# Side-chain swaps in a minibinder against a Bradyrhizobium HEAT repeat protein

The target, a HEAT repeat domain-containing protein from Bradyrhizobium: MTGARSASFTHDALRALVTRDDAASLATLRTAAADADQFIRRTAIEIIGRHPNGQGLRDVVLTALTDTSDYVVRASCEVIKDRAWNEAHDAVARLLRSPSPATRQVAIRALGKIWRPTDFEAVRRIYNCDAVLAVKREAAWVLRAQATAADWRQLFEDLRGDDLPRHRAWACELAAAFGGPTTIPIMDALCADRDGHVRKAAEKAITTLRARRSDDDNSDSVGTERR

The starting binder, 92 residues long: MSAMERREKDYDLARSIEKSSKRLYEETPDGWVDKDVYKENLKHVKQLKELLKALKERGVKDKELYKMVERLIKDGEKLLRRMERIKEKQKE

The predicted pose of the binder on its target:
Amino acid sequence: MTGARSASFTHDALRALVTRDDAASLATLRTAAADADQFIRRTAIEIIGRHPNGQGLRDVVLTALTDTSDYVVRASCEVIKDRAWNEAHDAVARLLRSPSPATRQVAIRALGKIWRPTDFEAVRRIYNCDAVLAVKREAAWVLRAQATAADWRQLFEDLRGDDLPRHRAWACELAAAFGGPTTIPIMDALCADRDGHVRKAAEKAITTLRARRSDDDNSDSVGTERR
Amino acid sequence: MSAMERREKDYDLARSIEKSSKRLYEETPDGWVDKDVYKENLKHVKQLKELLKALKERGVKDKELYKMVERLIKDGEKLLRRMERIKEKQKE
Repeated sequence: MTGARSASFTHDALRALVTRDDAASLATLRTAAADADQFIRRTAIEIIGRHPNGQGLRDVVLTALTDTSDYVVRASCEVIKDRAWNEAHDAVARLLRSPSPATRQVAIRALGKIWRPTDFEAVRRIYNCDAVLAVKREAAWVLRAQATAADWRQLFEDLRGDDLPRHRAWACELAAAFGGPTTIPIMDALCADRDGHVRKAAEKAITTLRARRSDDDNSDSVGTERR
Repeated sequence: MSAMERREKDYDLARSIEKSSKRLYEETPDGWVDKDVYKENLKHVKQLKELLKALKERGVKDKELYKMVERLIKDGEKLLRRMERIKEKQKE
């Protein structure tokens, strides 16, 4: 015996564990996730996320969301995103305040998969106020995907006045999905937008809104607004 | 910093740019011109070219990393050329 050695991980050996479904492989991943080397920890987290039995190590991934290494934190967010582990929500939401733009970006992406309605305002602040363009765009993308009847109007007003034609076209898409009679005149105005893709999106939205308006006009029920 | 640590950082940068680039393509369908996407793509291509230069100066032998970085540069330059053609068409 050449002497006792502490466990020594290589990235390739850890990556090979994804094809092994035994308890020893999971125990090895748990140990590697606590390794002193941040890149060994990151690889362990990545492999846990891909592993067929990685659900058994969910506690390890949740702990890794507070790792001292941004590489580990971001890998953990990717696993949360791919697995949609809702119990990670509050830890991921705290990462919206990370000093690392790359961490803020992946946290927004992960929230998009474990979304709570109360996330809307926090992510909307990022869309409006973040210093980093990639983070603002991730926020816009996730807000667009997560908008509901209860909150779409705020995003719609932000997007329809945006300098970016893609965002104005997304406003038309929101109007088509959630709007009513009062959004048709706004879409009429966007039919004169300086950008051709915005004009096409506005025309499509009007068609959709008119079809919905006809269906709604046949309703017997009083509207939801009483005041 | 160990050679293994440096390799993992190099891959992390390239993977981060790859993910961001996929998002840019998804957000630019049907030949849209978006000046912020154009500027962000220029920044990505510059970062990748600097990485490629640094890998060569360090004598890095990782063929897969070179292949990934070179592919990402090529894809970014293709997107830039597409946006430039759309801008020229819009001047008509």

The target's site is mostly helical and rich in arginine. Its Phe39, Arg42, Tyr71 and Arg74 meet the early part of the binder's first helix, while its Trp141, Arg166, Trp170 and His197 meet that helix's end and the following loop.

All structures and effects here are computed by prediction, not measured. Each step makes one swap in the binder and is compared with the template, the best design so far.

## Glu5→Phe

Glu5, early in the first helix, rests against target Phe39. What is the predicted net effect on binding of placing phenylalanine here?

A net loss. The variant cannot be placed reliably on the target, so no contacts explain why a ring fares worse beside another ring.

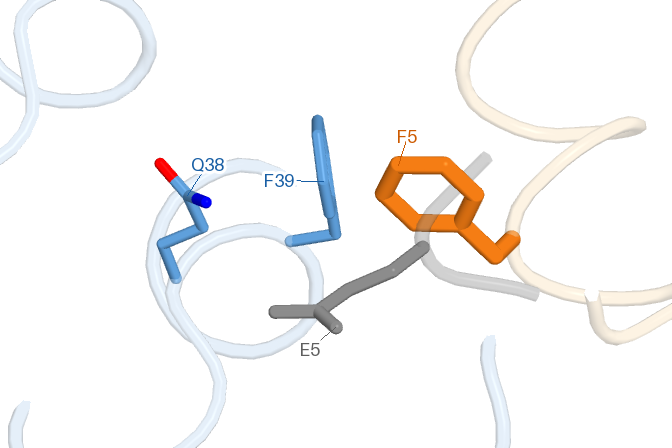
Glu5→Phe near target Gln38 and Phe39, with the old side chain gray, the new one orange and target residues blue. The close-ups each come from a single predicted structure, whose polar contacts are dashed; the text counts only contacts that most of the models share.

## Asp12→Trp

The binder's Asp12, in the first helix, forms salt bridges with target Arg42 and Arg74 and touches target Tyr71. Is the tryptophan variant predicted to bind worse than the template?

Yes, worse, and its position on the target is uncertain. Tryptophan removes the charge that pairs with the arginines, and its bulk may also crowd them.

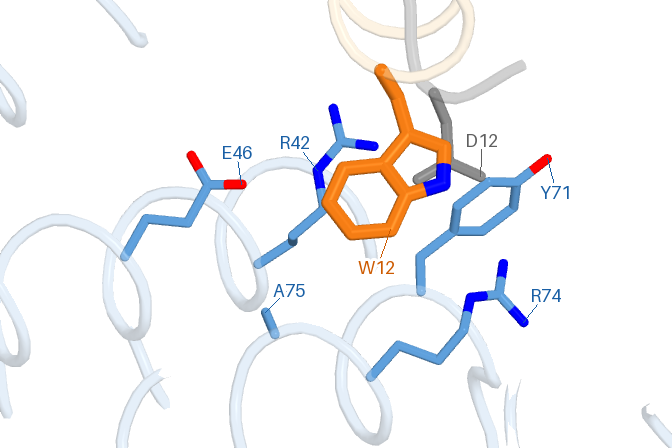
Asp12→Trp with target Arg42, Tyr71 and Arg74.

## Glu40→Gly

Glu40, in the second helix, only grazes target Leu133, Ala134 and Arg137. Would glycine make predicted binding weaker or stronger?

Weaker, most likely, with no dependable model of the complex. Glycine may loosen the helix, and it also removes a negative charge near target Arg137.

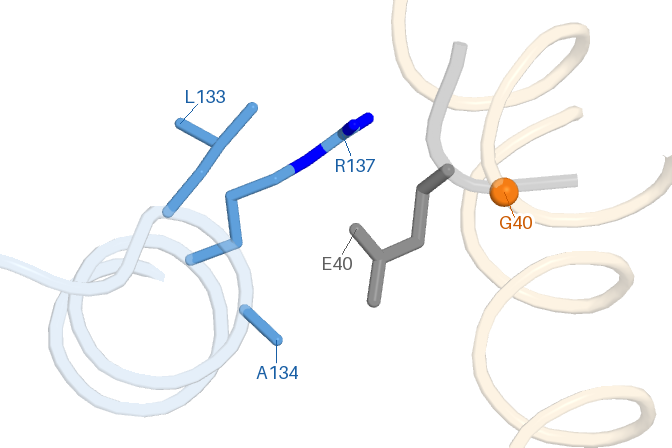
Glu40→Gly with target Leu133, Ala134 and Arg137.

## Arg23→Asp

Arg23, in the first helix, pairs with target Glu138 and leans on target Trp141, but lies near the like charge of target Arg109. Is aspartate predicted to strengthen or weaken binding?

It is predicted to weaken it, and no clear arrangement emerges. Losing the salt bridge and the long side chain probably costs more than relieving the repulsion gains.

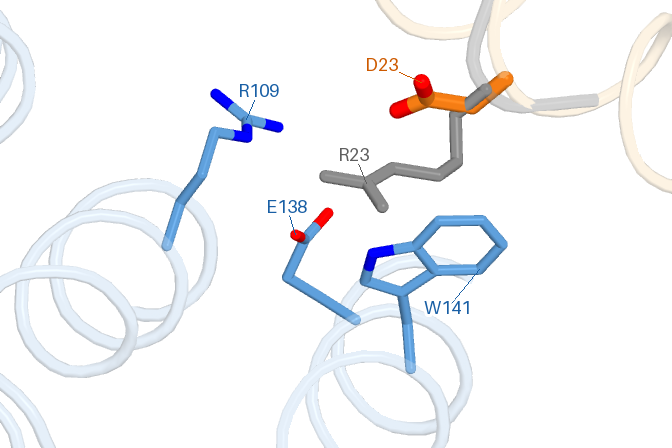
Arg23→Asp with target Arg109, Glu138 and Trp141.

## Asp36→Leu

Asp36, in the second helix, just brushes target Arg137 and Leu164. Does leucine enhance modelled binding?

No, it is essentially unaltered. Leucine settles against target Leu164, while binder Arg15 gains a salt bridge to target Glu46 and binder Lys19 presses against target Glu78. These contacts apparently add little, and the starting design remains the template.

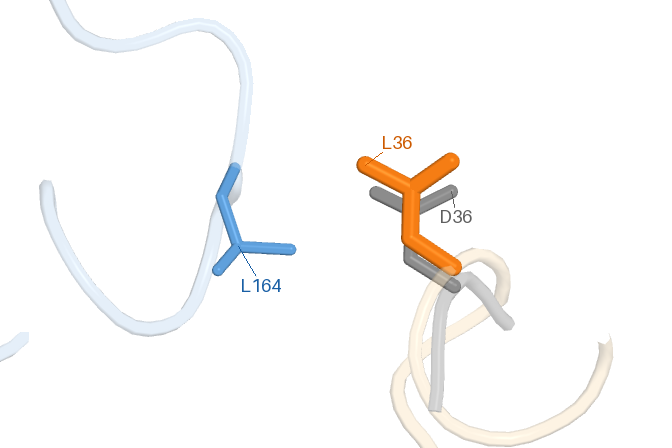
Asp36→Leu beside target Leu164.

## Glu27→Leu

Glu27, at the end of the first helix, lies against target Trp141, Arg166 and Trp170. What is the net effect on computed binding when it becomes leucine?

A large net gain, and this variant becomes the template. Leucine touches the same tryptophans and target Arg137. Salt bridges appear from binder Arg7 to target Asp12 and from binder Glu40 to target Arg137, and binder Lys19 now rests on target Glu78. The aromatic surface probably prefers a nonpolar partner, since burying a carboxylate means stripping away its water.

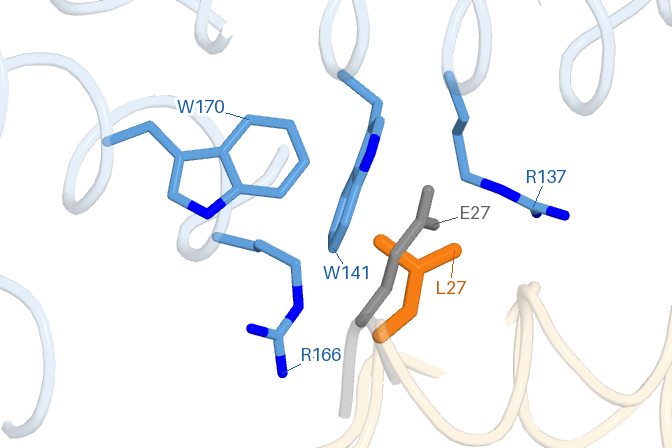
Glu27→Leu with target Arg137, Trp141, Arg166 and Trp170.

## Asp12→Ala

In this template, binder Asp12 pairs with target Arg42 and touches target Tyr71. Is the alanine variant expected to bind worse?

Yes, far worse, with no trustworthy placement. Since both a small and a large neutral residue lose here, the missing charge is a likelier explanation than size alone.

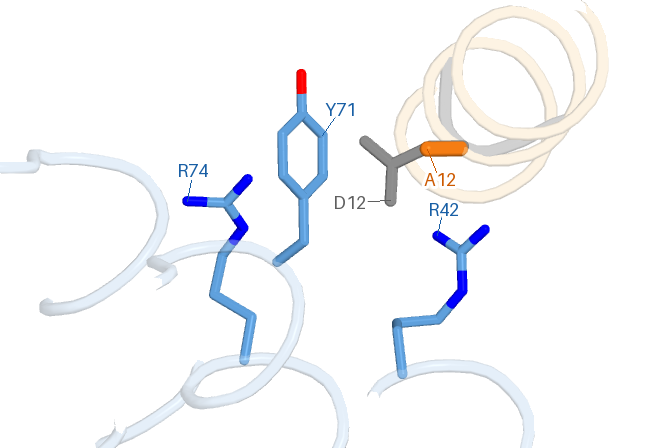
Asp12→Ala with target Arg42, Tyr71 and Arg74.

## Asp36→Glu

Binder Asp36 now sits against target Leu133. Would the longer glutamate make predicted binding weaker or stronger?

Probably neither; the two are roughly equal, and the template stays. Glutamate keeps the same contact. Together with the leucine result, this suggests a tolerant position at the rim of the interface.

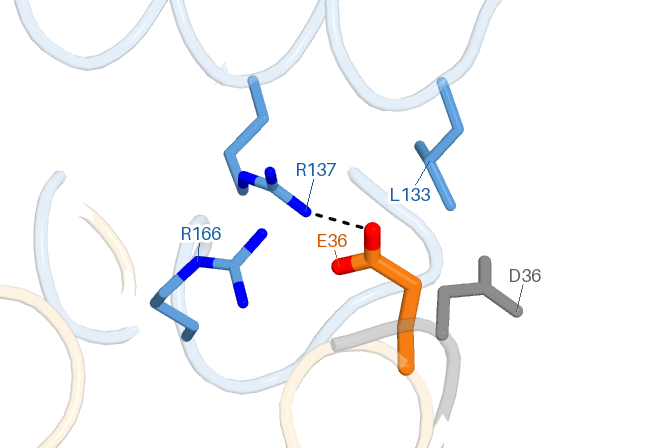
Asp36→Glu with target Leu133, Arg137 and Arg166.

## Arg23→Phe

Binder Arg23 still engages target Glu138 and Trp141, close to target Arg109. Is phenylalanine predicted to strengthen or weaken binding?

It is predicted to weaken it greatly, leaving the complex ill defined. A ring could in principle stack on tryptophan, but it cannot replace the salt bridge, which may be what matters.

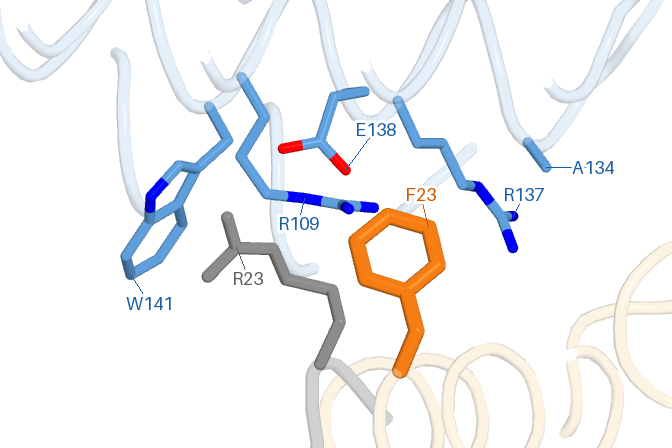
Arg23→Phe with target Arg109, Glu138 and Trp141.

## Gly31→Ser

Gly31, in the loop after the first helix, makes a backbone hydrogen bond with target His197. Does serine enhance modelled binding?

No, it reduces it sharply, and the binder finds no reliable position. Glycine allows backbone angles that other residues resist, so serine may distort the loop and displace neighbouring binder Trp32.

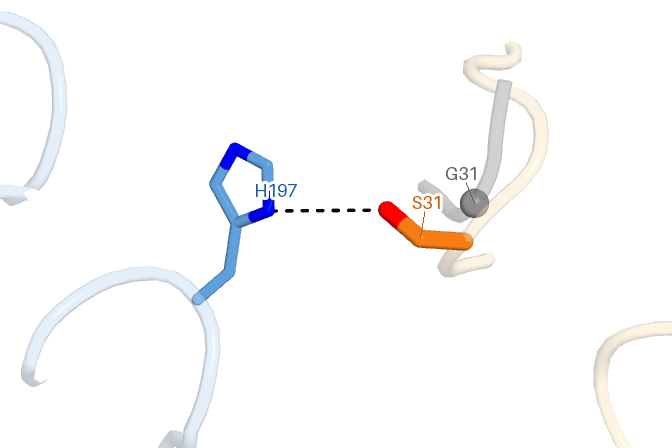
Gly31→Ser beside target His197.

## Lys19→Ile

Lys19, in the first helix, lies against target Glu78 and forms a salt bridge with it. What is the predicted net effect of isoleucine on binding?

A net gain, and the swap joins Leu27 in the template. Isoleucine contacts target Gln105 and Val106, with a backbone hydrogen bond to target Arg109. The binder shifts: its Arg7 and Tyr11 meet target Phe39, and its Tyr11 also meets target Tyr71. Meanwhile its Arg7 leaves target Asp12, and its Glu8 leaves target His11 and Arg15. The gain may come from nonpolar contact at the valine, the new seating, or both.

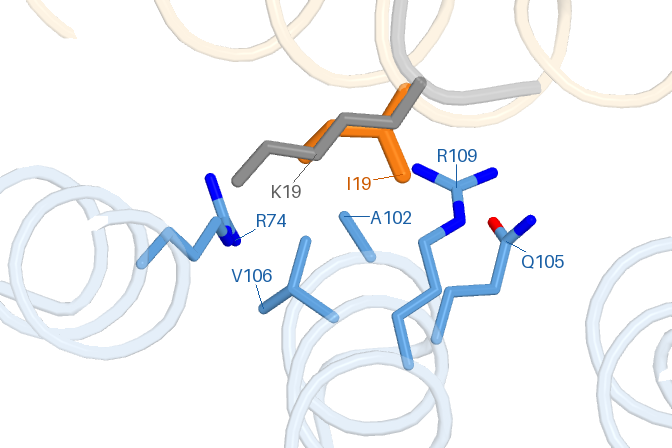
Lys19→Ile with target Gln105, Val106 and Arg109.

## Arg23→Glu

After the shift, binder Arg23 retains its target neighbours Arg109, Glu138 and Trp141. Is the glutamate variant computed to bind worse than the template?

Yes, much worse, and its contacts cannot be assigned with confidence. Glutamate would probably repel target Glu138. Aspartate, phenylalanine and glutamate all give up the positive charge, which plausibly explains their shared direction.

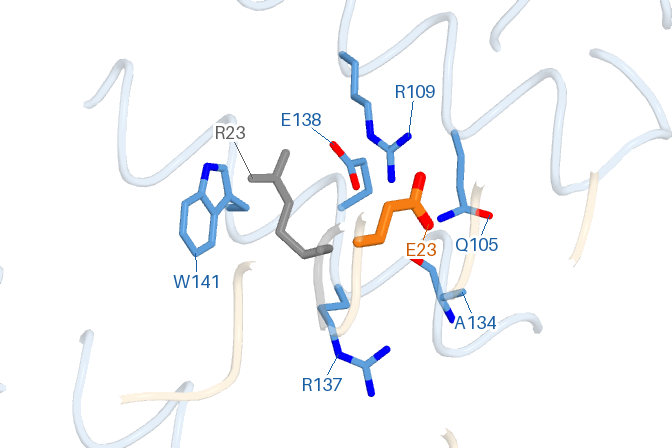
Arg23→Glu with target Arg109, Glu138 and Trp141.

## Arg15→Asp

The binder's Arg15, in the first helix, pairs with target Glu46 and touches both target Tyr71 and the positively charged target Arg42. Would aspartate make predicted binding weaker or stronger?

Stronger, most likely, and the swap is carried forward. Aspartate keeps the tyrosine contact and forms salt bridges with target Arg42 and Arg74. Turning repulsion into attraction appears to outweigh losing the old pairing.

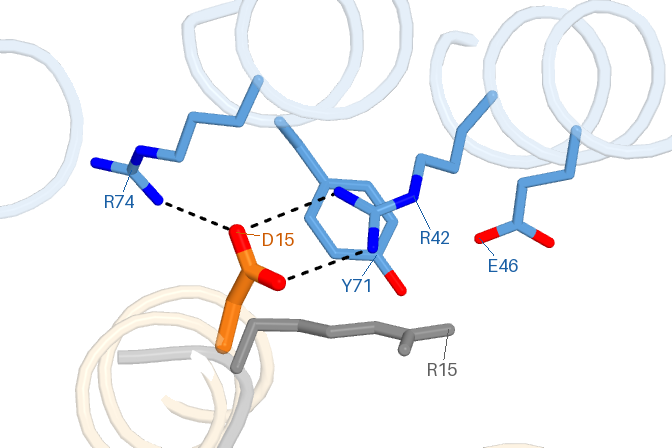
Arg15→Asp with target Arg42, Glu46, Tyr71 and Arg74.

## Arg7→His

Arg7, early in the first helix, leans on target Phe39. Is histidine predicted to strengthen or weaken binding?

Neither; predicted binding stays about the same, so the template keeps arginine. Histidine touches the same ring, though binder Asp34 loses contact with target Leu164. Either flat side-chain group seems able to cover the phenylalanine.

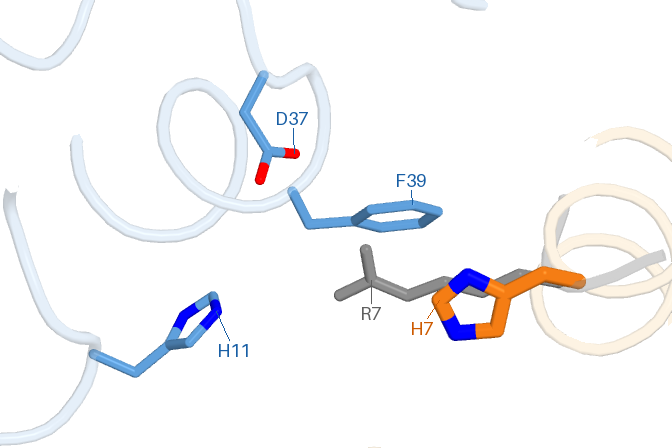
Arg7→His with target His11, Asp37 and Phe39.

## Ser16→Trp

Ser16, midway along the first helix, has only faint contact with target Arg74 and Ala102. Does tryptophan enhance modelled binding?

No, it reduces it greatly. The ring scarcely reaches target Tyr71, while binder Ile19 loses target Arg74 and binder Pro29 loses target Arg166. The added bulk probably disturbs the binder's seating without finding a pocket.

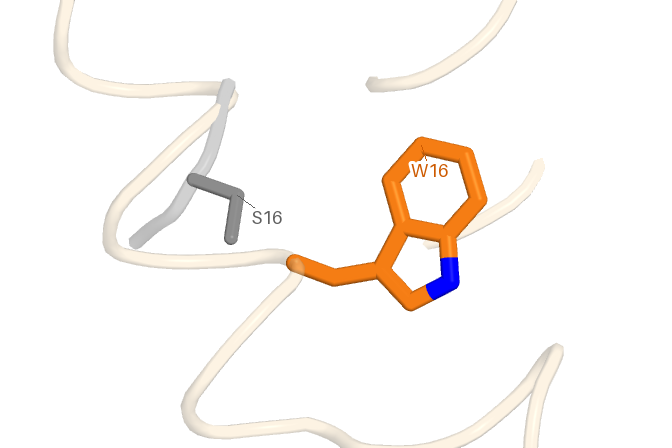
Ser16→Trp, with no target residue near enough to be drawn.

## The resulting design and what the target favors

The best design overall is Glu27→Leu + Lys19→Ile + Arg15→Asp, predicted to bind far better than the start: MSAMERREKDYDLADSIEISSKRLYELTPDGWVDKDVYKENLKHVKQLKELLKALKERGVKDKELYKMVERLIKDGEKLLRRMERIKEKQKE

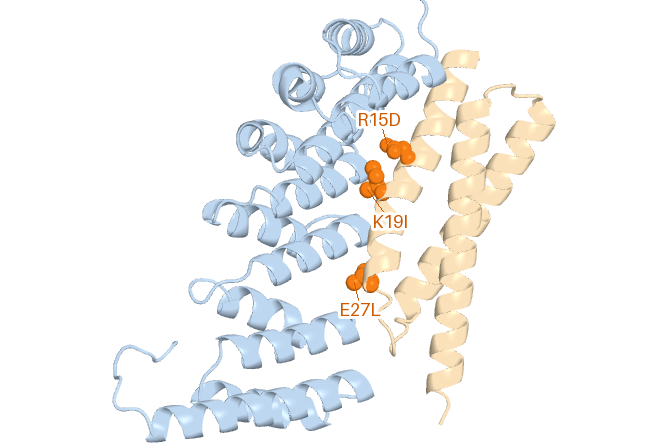
The whole final complex, with the target pale blue, the binder pale orange and the swapped side chains as orange spheres.

The predictions favor a first helix whose chemistry changes along its length. Binder positions 12 and 15 do best with aspartate facing target Arg42 and Arg74. Positions 19 and 27 favor branched nonpolar side chains, the former against target Val106 and the latter against target Trp141 and Trp170. Between them, position 23 favors arginine paired with target Glu138, despite a like charge nearby.

Beyond that helix, the predictions favor keeping binder Glu40 near target Arg137 and binder Gly31 in the loop. The binder's Trp32, never swapped, lies against target Pro165, Arg166, Ala169 and His197. Binder positions 7 and 36 tolerate the swaps tried. The predictions argue against aromatic bulk at binder positions 5, 12, 16 and 23, and against removing the charge at 12 or removing or reversing it at 23.